# Shaping an Antibody Around a Helical Patch on an Ester Cyclase

One glutamate gives this binding site its character: a negative charge on a helix whose neighbouring residues are mostly greasy. An antibody that settles here has to satisfy that charge and cover the hydrophobic surface around it. The target is an ester cyclase from Cyanophyceae, and the binder is an antibody Fv, a heavy and a light variable domain.

Target sequence, ester cyclase: MSDLTNKEIVAVFFEIYNNKDYQAMYRYFVPNYYDHSLPQVRSIEDAIAILKKTHASFPDIQVRIDDLIEEDNKVVFRGRFTGTQLGEFAGFPPSGLRVEFEALEIFKLENQKITASWGYWPMTEIIRQINQPSV

Starting antibody, heavy and light chains: VH: EVQLQQSGAELVKAGASVKLSCPASGLTYDDFNIHWVKQRPEQGLEWIGRINLDDGFTKFDPKFQGKATITADTSSNTAYLQLSSLTSEDTAVYYCARDSDLLLAYWGQGTTLTVSS VL: DIQMTQSSSSFSVSLGDRVTITCKATEDIFVLVAWYQQKPGSAPRLLISGFGGRRTGVPSRFSGSGSGKDYTLSITSLQTEDVATYYCQQLSGQPRTFGGGTKLEIK

Residues were numbered sequentially along each chain, not by an antibody numbering scheme. All structures and outcomes here were computed; nothing was measured in the laboratory.

The glutamate is target Glu15. In the starting model, light Arg96 formed a salt bridge with it, while heavy Leu102 and light Leu32 rested against it. Nearby, the light chain covered target Leu4, Ala11 and Val12. The heavy chain reached a more polar edge, where target Lys20, Asp21 and Arg27 placed charges of both signs close together.

Each candidate below carried one or two mutations on the parent, meaning the best design so far. A candidate predicted to bind better became the next parent; otherwise the parent stayed.

## 1. Heavy Asp99Gln with light Phe51Tyr

This candidate combined Asp99Gln in heavy CDR-H3 with Phe51Tyr in light CDR-L2, and its predicted affinity fell sharply. In the parent, Asp99 hydrogen-bonded to target Asn19 but sat near the like charge of target Asp21. Phe51 covered target Leu4 and Val12. The new model gave no placement reliable enough to show what Gln99 or Tyr51 did. Glutamine removed a charge and tyrosine added a hydroxyl, but the pair was tested together, so neither can be blamed. The parent was kept.

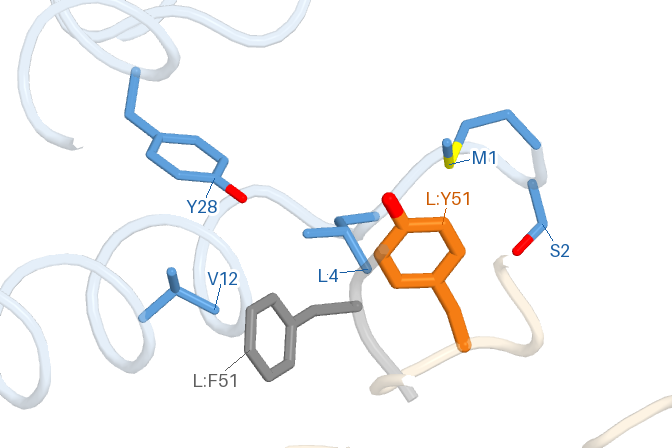
Light Phe51Tyr laid onto the earlier design's pose, near target Leu4, Val12 and Tyr28, with the old side chain gray, the new one orange and target residues blue. In every panel, a dashed line is a polar contact in that particular model; a bond that most other predictions lack is treated as absent in the text.

## 2. Heavy Asp101Ser with light Arg96Tyr

Here Asp101Ser in CDR-H3 was paired with Arg96Tyr in CDR-L3, and the candidate was predicted to bind more weakly. Asp101 had formed a salt bridge with target Arg27, despite lying near target Asp21; Ser101 made only slight contact with Asp21 and Ala24. Arg96 had bridged target Glu15 and hydrogen-bonded to Asn19. Tyr96 kept hydrogen bonds to both but could not replace the positive charge. The hydrogen bond from heavy Asp99 to Asn19 also disappeared. Losing two salt bridges probably contributed, though the shares of the two mutations cannot be separated. The parent remained unchanged.

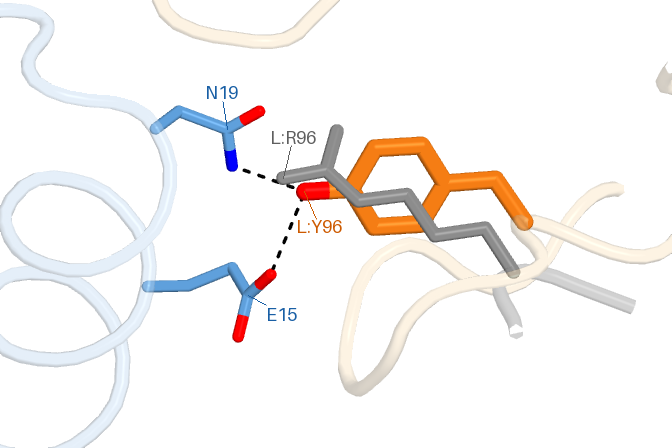
Light Arg96Tyr beside target Glu15 and Asn19.

## 3. Heavy Ser100Tyr with light Phe30His

This candidate joined Ser100Tyr in CDR-H3 to Phe30His in CDR-L1, and predicted affinity rose. Ser100 had no steady contact with the target, and Tyr100 only grazed target Asp21 and Arg27. Phe30 had lain against target Ala11, Ile65 and Leu68; His30 kept only the Ala11 contact. Elsewhere, light Gln94 gained a hydrogen bond to target Gln62. The contacts do not clearly account for the gain, since one greasy patch shrank while only modest contacts appeared. Both mutations were carried forward in the new parent, without credit to either one.

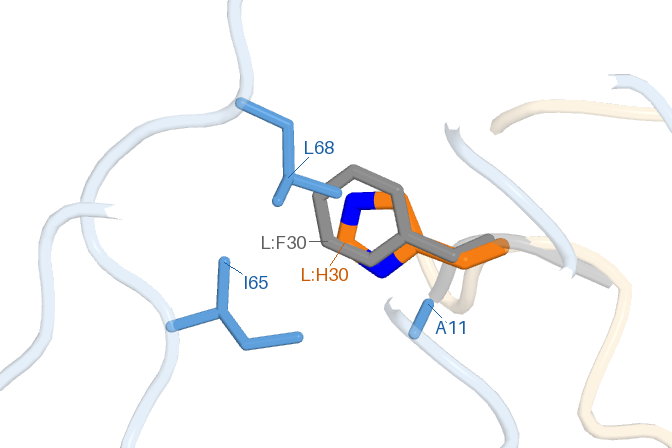
Light Phe30His near target Ala11, Ile65 and Leu68.

## 4. Heavy Leu102Gly with light Gly93Asn

Leu102Gly in CDR-H3 was combined with Gly93Asn in CDR-L3, and the predicted loss of affinity was large. Leu102 had filled the space against target Glu15, Ile16 and Asn19, while its backbone hydrogen-bonded to target Asp21. Gly93 had merely skimmed Glu15. No dependable pose emerged for the candidate, so the new contacts are unknown. Glycine has no side chain with which to cover the helix, a plausible source of trouble, but the added asparagine leaves the cause open. The parent stayed in place.

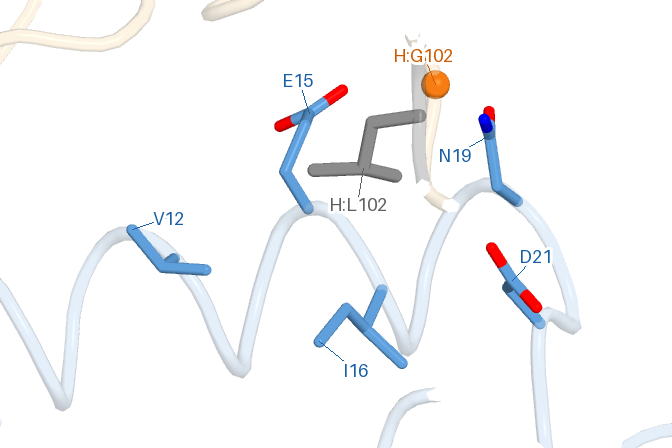
Heavy Leu102Gly laid onto the earlier design's pose, near target Val12, Glu15, Ile16, Asn19 and Asp21.

## 5. Heavy Phe57Tyr

A single mutation in CDR-H2, Phe57Tyr, was predicted to weaken binding. Phe57 had covered target Pro59 and Asp60 in a loop, and Tyr57 touched the same two residues. The listed difference lay elsewhere: the backbone of heavy Asp101 lost its hydrogen bond to target Asp21. Tyrosine's extra hydroxyl found no recorded partner, so it may have added polarity without a return. Phenylalanine was retained in the parent.

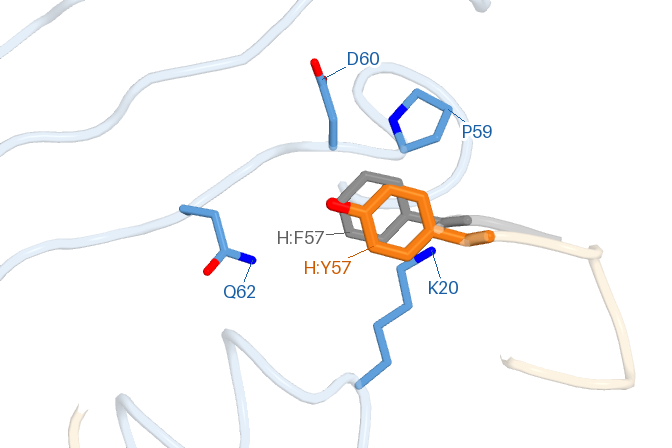
Heavy Phe57Tyr near target Lys20, Pro59, Asp60 and Gln62.

## 6. Heavy Phe57Tyr with light Gly93Asn

Phe57Tyr was next joined by Gly93Asn in CDR-L3, and this candidate too was expected to bind less tightly than the parent. The antibody settled in a different pose. Tyr57 moved from the Pro59 and Asp60 surface to target Asn19, while Asn93 touched target Arg64 and its side chain hydrogen-bonded to the backbone of Ile65. Those new polar contacts evidently did not make up for the altered arrangement. Because the whole pose shifted, the result cannot be divided between the two mutations. Neither was carried forward.

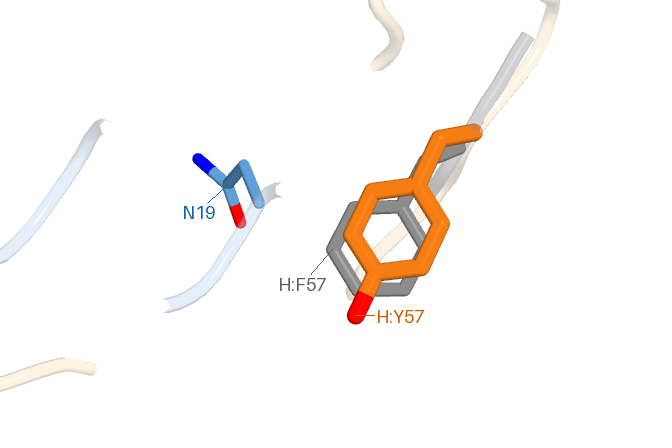
Heavy Phe57Tyr near target Asn19, with the old binder laid onto the new pose.

## 7. Heavy Leu102Gly with light Phe51Tyr

With Leu102Gly in CDR-H3 and Phe51Tyr in CDR-L2, predicted affinity dropped steeply. The parent's Leu102 covered target Glu15, Ile16 and Asn19, and Phe51 covered Leu4 and Val12. The model could not place the altered antibody with confidence, leaving no trustworthy contacts for Gly102 or Tyr51. Removing the leucine side chain took away hydrophobic bulk, which may have mattered, but this pair alone could not show which mutation did the harm. The parent held.

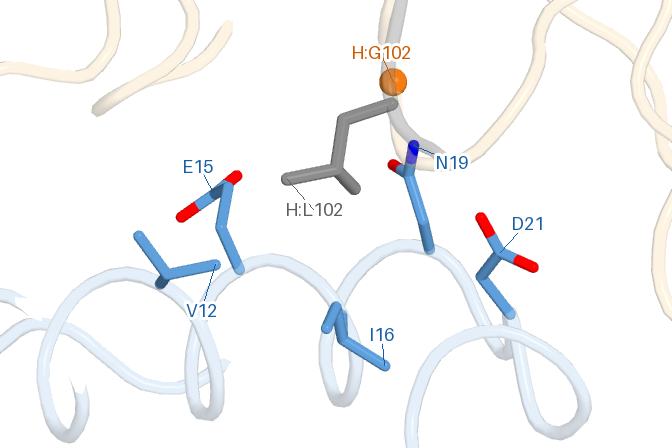
Heavy Leu102Gly laid onto the earlier design's pose, near target Val12, Glu15, Ile16, Asn19 and Asp21.

## 8. Light Phe51Tyr with light Ser92Leu

Both mutations lay in the light chain, Phe51Tyr in CDR-L2 and Ser92Leu in CDR-L3, and the candidate was predicted to bind far more weakly. Phe51 had rested on target Leu4 and Val12, whereas Ser92 made only marginal contact with Glu15. Neither replacement could be located reliably. Leucine put a larger, greasy group near a charged residue, a possible mismatch, but the pairing prevents a firm assignment. The parent again went forward unaltered.

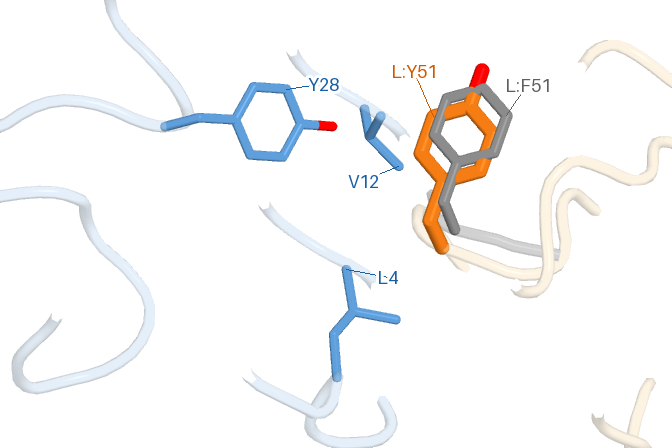
Light Phe51Tyr near target Leu4, Val12 and Tyr28.

## 9. Heavy Leu102Gly

Tested alone, Leu102Gly in CDR-H3 caused a large predicted loss of affinity. This isolated the mutation seen in two earlier pairs. Leu102 had covered target Glu15, Ile16 and Asn19, with a backbone hydrogen bond to Asp21; Gly102 yielded no pose firm enough to interpret. The likely reason is the loss of hydrophobic bulk at the helix. Leucine stayed in the parent.

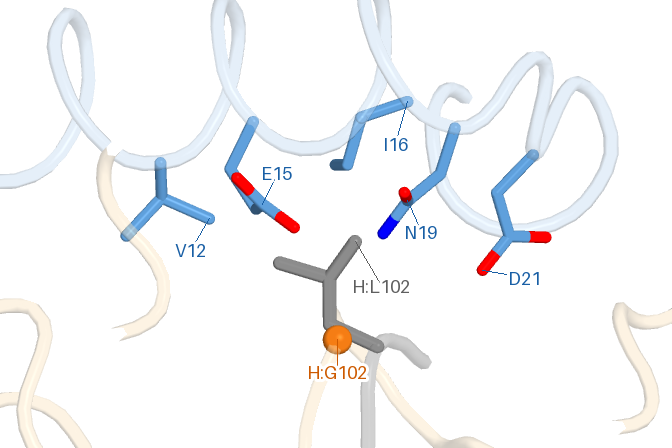
Heavy Leu102Gly near target Val12, Glu15, Ile16, Asn19 and Asp21.

## 10. Heavy Asn52Phe with light Phe51Tyr

Asn52Phe in CDR-H2 was combined with Phe51Tyr in CDR-L2, and this candidate was predicted to bind more tightly. Asn52 had only brushed target Asn19 and Lys20; Phe52 lay firmly against Lys20. Tyr51 preserved the contacts with Leu4 and Val12. Elsewhere, heavy Phe57 gained contact with target Leu86, and heavy Asp101 gained contact with Ala24 and a hydrogen bond to Tyr28, while moving out of the close range of Asp21's like charge. Light Leu32 lost its contact with Glu15. The larger aromatic surface at position 52 may have helped, but the gain belongs to the pair. Both mutations entered the new parent.

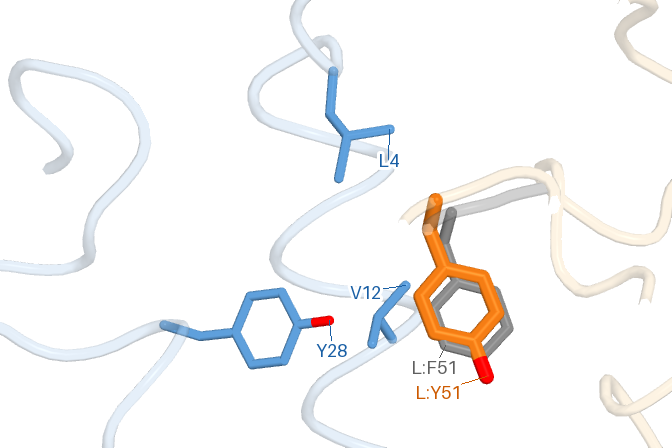
Light Phe51Tyr near target Leu4, Val12 and Tyr28.

## 11. Heavy Asp54Gly with heavy Leu102Gly

Asp54Gly in CDR-H2 and Leu102Gly in CDR-H3 together brought a severe fall in predicted affinity. Asp54 had no steady target contact, while Leu102 still covered Glu15, Ile16 and Asn19. The new pose was too uncertain to read at either site. Losing the leucine side chain fits the result, as it did when tested alone, but any effect of Asp54Gly remains hidden. The parent was unchanged.

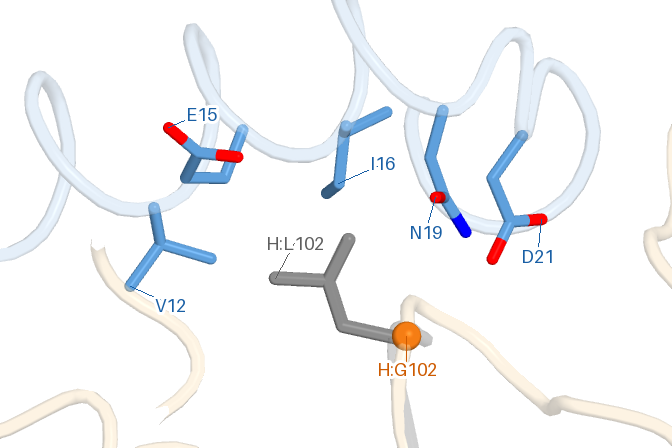
Heavy Leu102Gly laid onto the earlier design's pose, near target Val12, Glu15, Ile16, Asn19 and Asp21.

## 12. Heavy Lys59Glu with light Leu91Ile

Lys59Glu in CDR-H2 was paired with Leu91Ile in CDR-L3, and predicted affinity fell heavily. Lys59 had rested against target Gln62; Glu59 did too and added a hydrogen bond. Residue 91 only skimmed Glu15 before and after. Heavy Arg50 also gained a hydrogen bond to Gln62, heavy Phe52 touched Asn19, and light Leu32 regained Glu15. Against this, heavy Asp101 lost its backbone hydrogen bond to Asp21 and its contact with Ala24, while heavy Asp99 moved away from Asp21's like charge. These changes do not explain so large a loss. The parent kept Lys59 and Leu91.

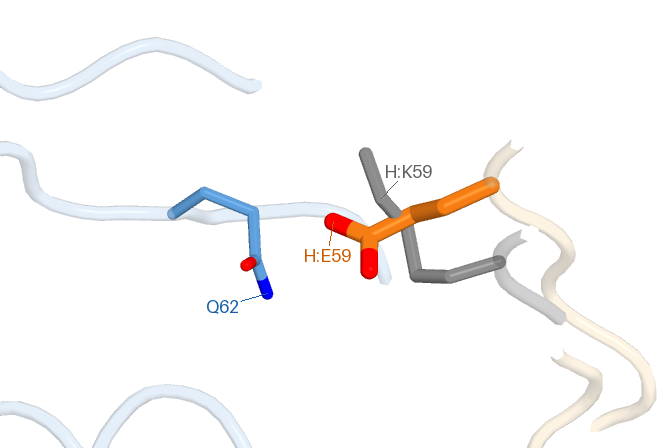
Heavy Lys59Glu beside target Gln62.

## 13. Light Leu91Gln

Leu91Gln, a lone mutation in CDR-L3, was predicted to weaken binding greatly. Leu91 had little direct contact with the target, only a light touch on Glu15, and the model offered no secure position for Gln91. Replacing a greasy side chain with a polar one may have disturbed the loop itself, though the contacts cannot confirm this. Leucine was retained.

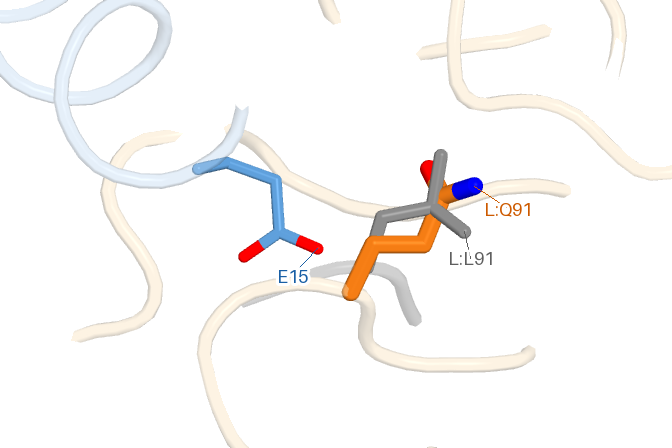
Light Leu91Gln near target Glu15.

## 14. Heavy Asp31Glu

The single mutation Asp31Glu in CDR-H1 raised predicted affinity. Asp31 had rested against target Tyr22. Glu31 kept that contact and added a salt bridge with target Lys52. Glutamate carries the same negative charge on a longer side chain, which probably let it reach the lysine. Glu31 became part of the parent.

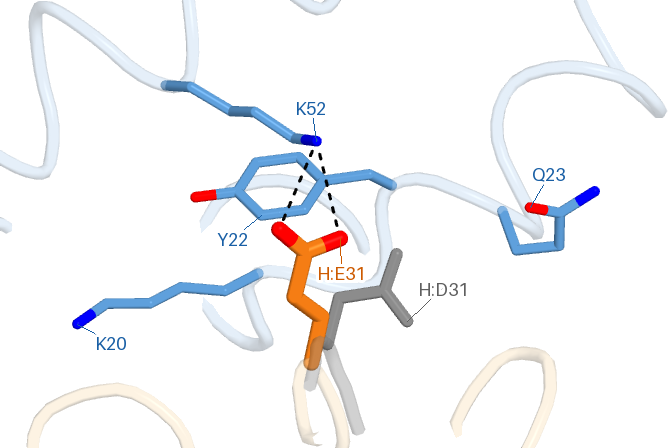
Heavy Asp31Glu near target Lys20, Tyr22, Gln23 and Lys52.

## 15. Light Gly93Asn

On its own, Gly93Asn in CDR-L3 led to a large drop in predicted affinity. Gly93 had no steady contact in this parent, and Asn93 could not be placed confidently. A bulkier, polar side chain may have been poorly accommodated here, but the contacts offer no direct proof. Glycine remained.

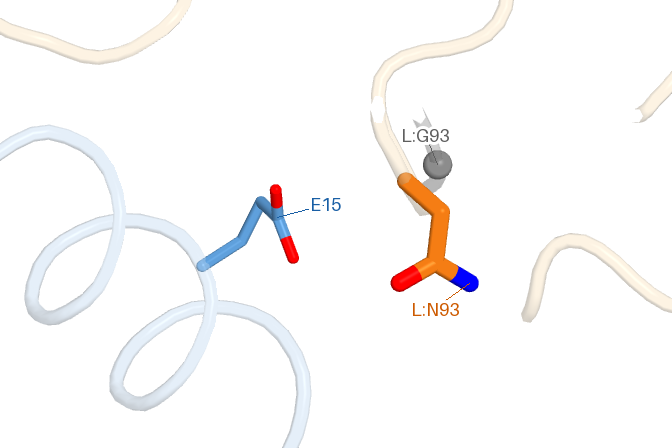
Light Gly93Asn laid onto the earlier design's pose, near target Glu15.

## The final design

The best design was the parent carrying heavy Asp31Glu, Asn52Phe and Ser100Tyr with light Phe30His and Phe51Tyr. It was predicted to bind far more tightly than the starting antibody, with moderate confidence in its modelled interface.

Final antibody, heavy and light chains: VH: EVQLQQSGAELVKAGASVKLSCPASGLTYDEFNIHWVKQRPEQGLEWIGRIFLDDGFTKFDPKFQGKATITADTSSNTAYLQLSSLTSEDTAVYYCARDYDLLLAYWGQGTTLTVSS VL: DIQMTQSSSSFSVSLGDRVTITCKATEDIHVLVAWYQQKPGSAPRLLISGYGGRRTGVPSRFSGSGSGKDYTLSITSLQTEDVATYYCQQLSGQPRTFGGGTKLEIK

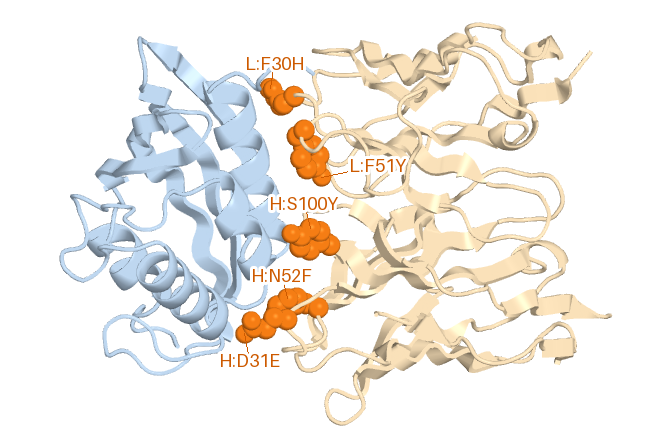
The whole final complex, with the target pale blue, the binder pale orange and the side chains that differ from the start shown as orange spheres.

## What this target wants from a binder

The predictions favor a greasy side chain at heavy 102 to cover target Glu15, Ile16 and Asn19; glycine there failed alone and in every pair. They also favor phenylalanine over tyrosine at heavy 57, beside Pro59. At light 51, tyrosine kept the contacts with Leu4 and Val12 in a successful pair, so its earlier failures in other pairs do not rule it out.

Charge should match the site. A negative side chain at heavy 31, long enough to reach Lys52, was the clearest single gain. Heavy Asp55 and Asp101 paired with Lys20 and Arg27, and light Arg96 paired with Glu15. Replacing Asp101 and Arg96 together was unfavorable, which supports keeping both without proving the value of each.

The aromatic residues at heavy 52 and 100 and the histidine at light 30 arrived in favorable pairs, so their separate worth is unsettled. Finally, the predictions advise against polar glutamine at light 91 and asparagine at light 93, even though the parent residues there barely met the target. A position with few contacts is not necessarily free to change.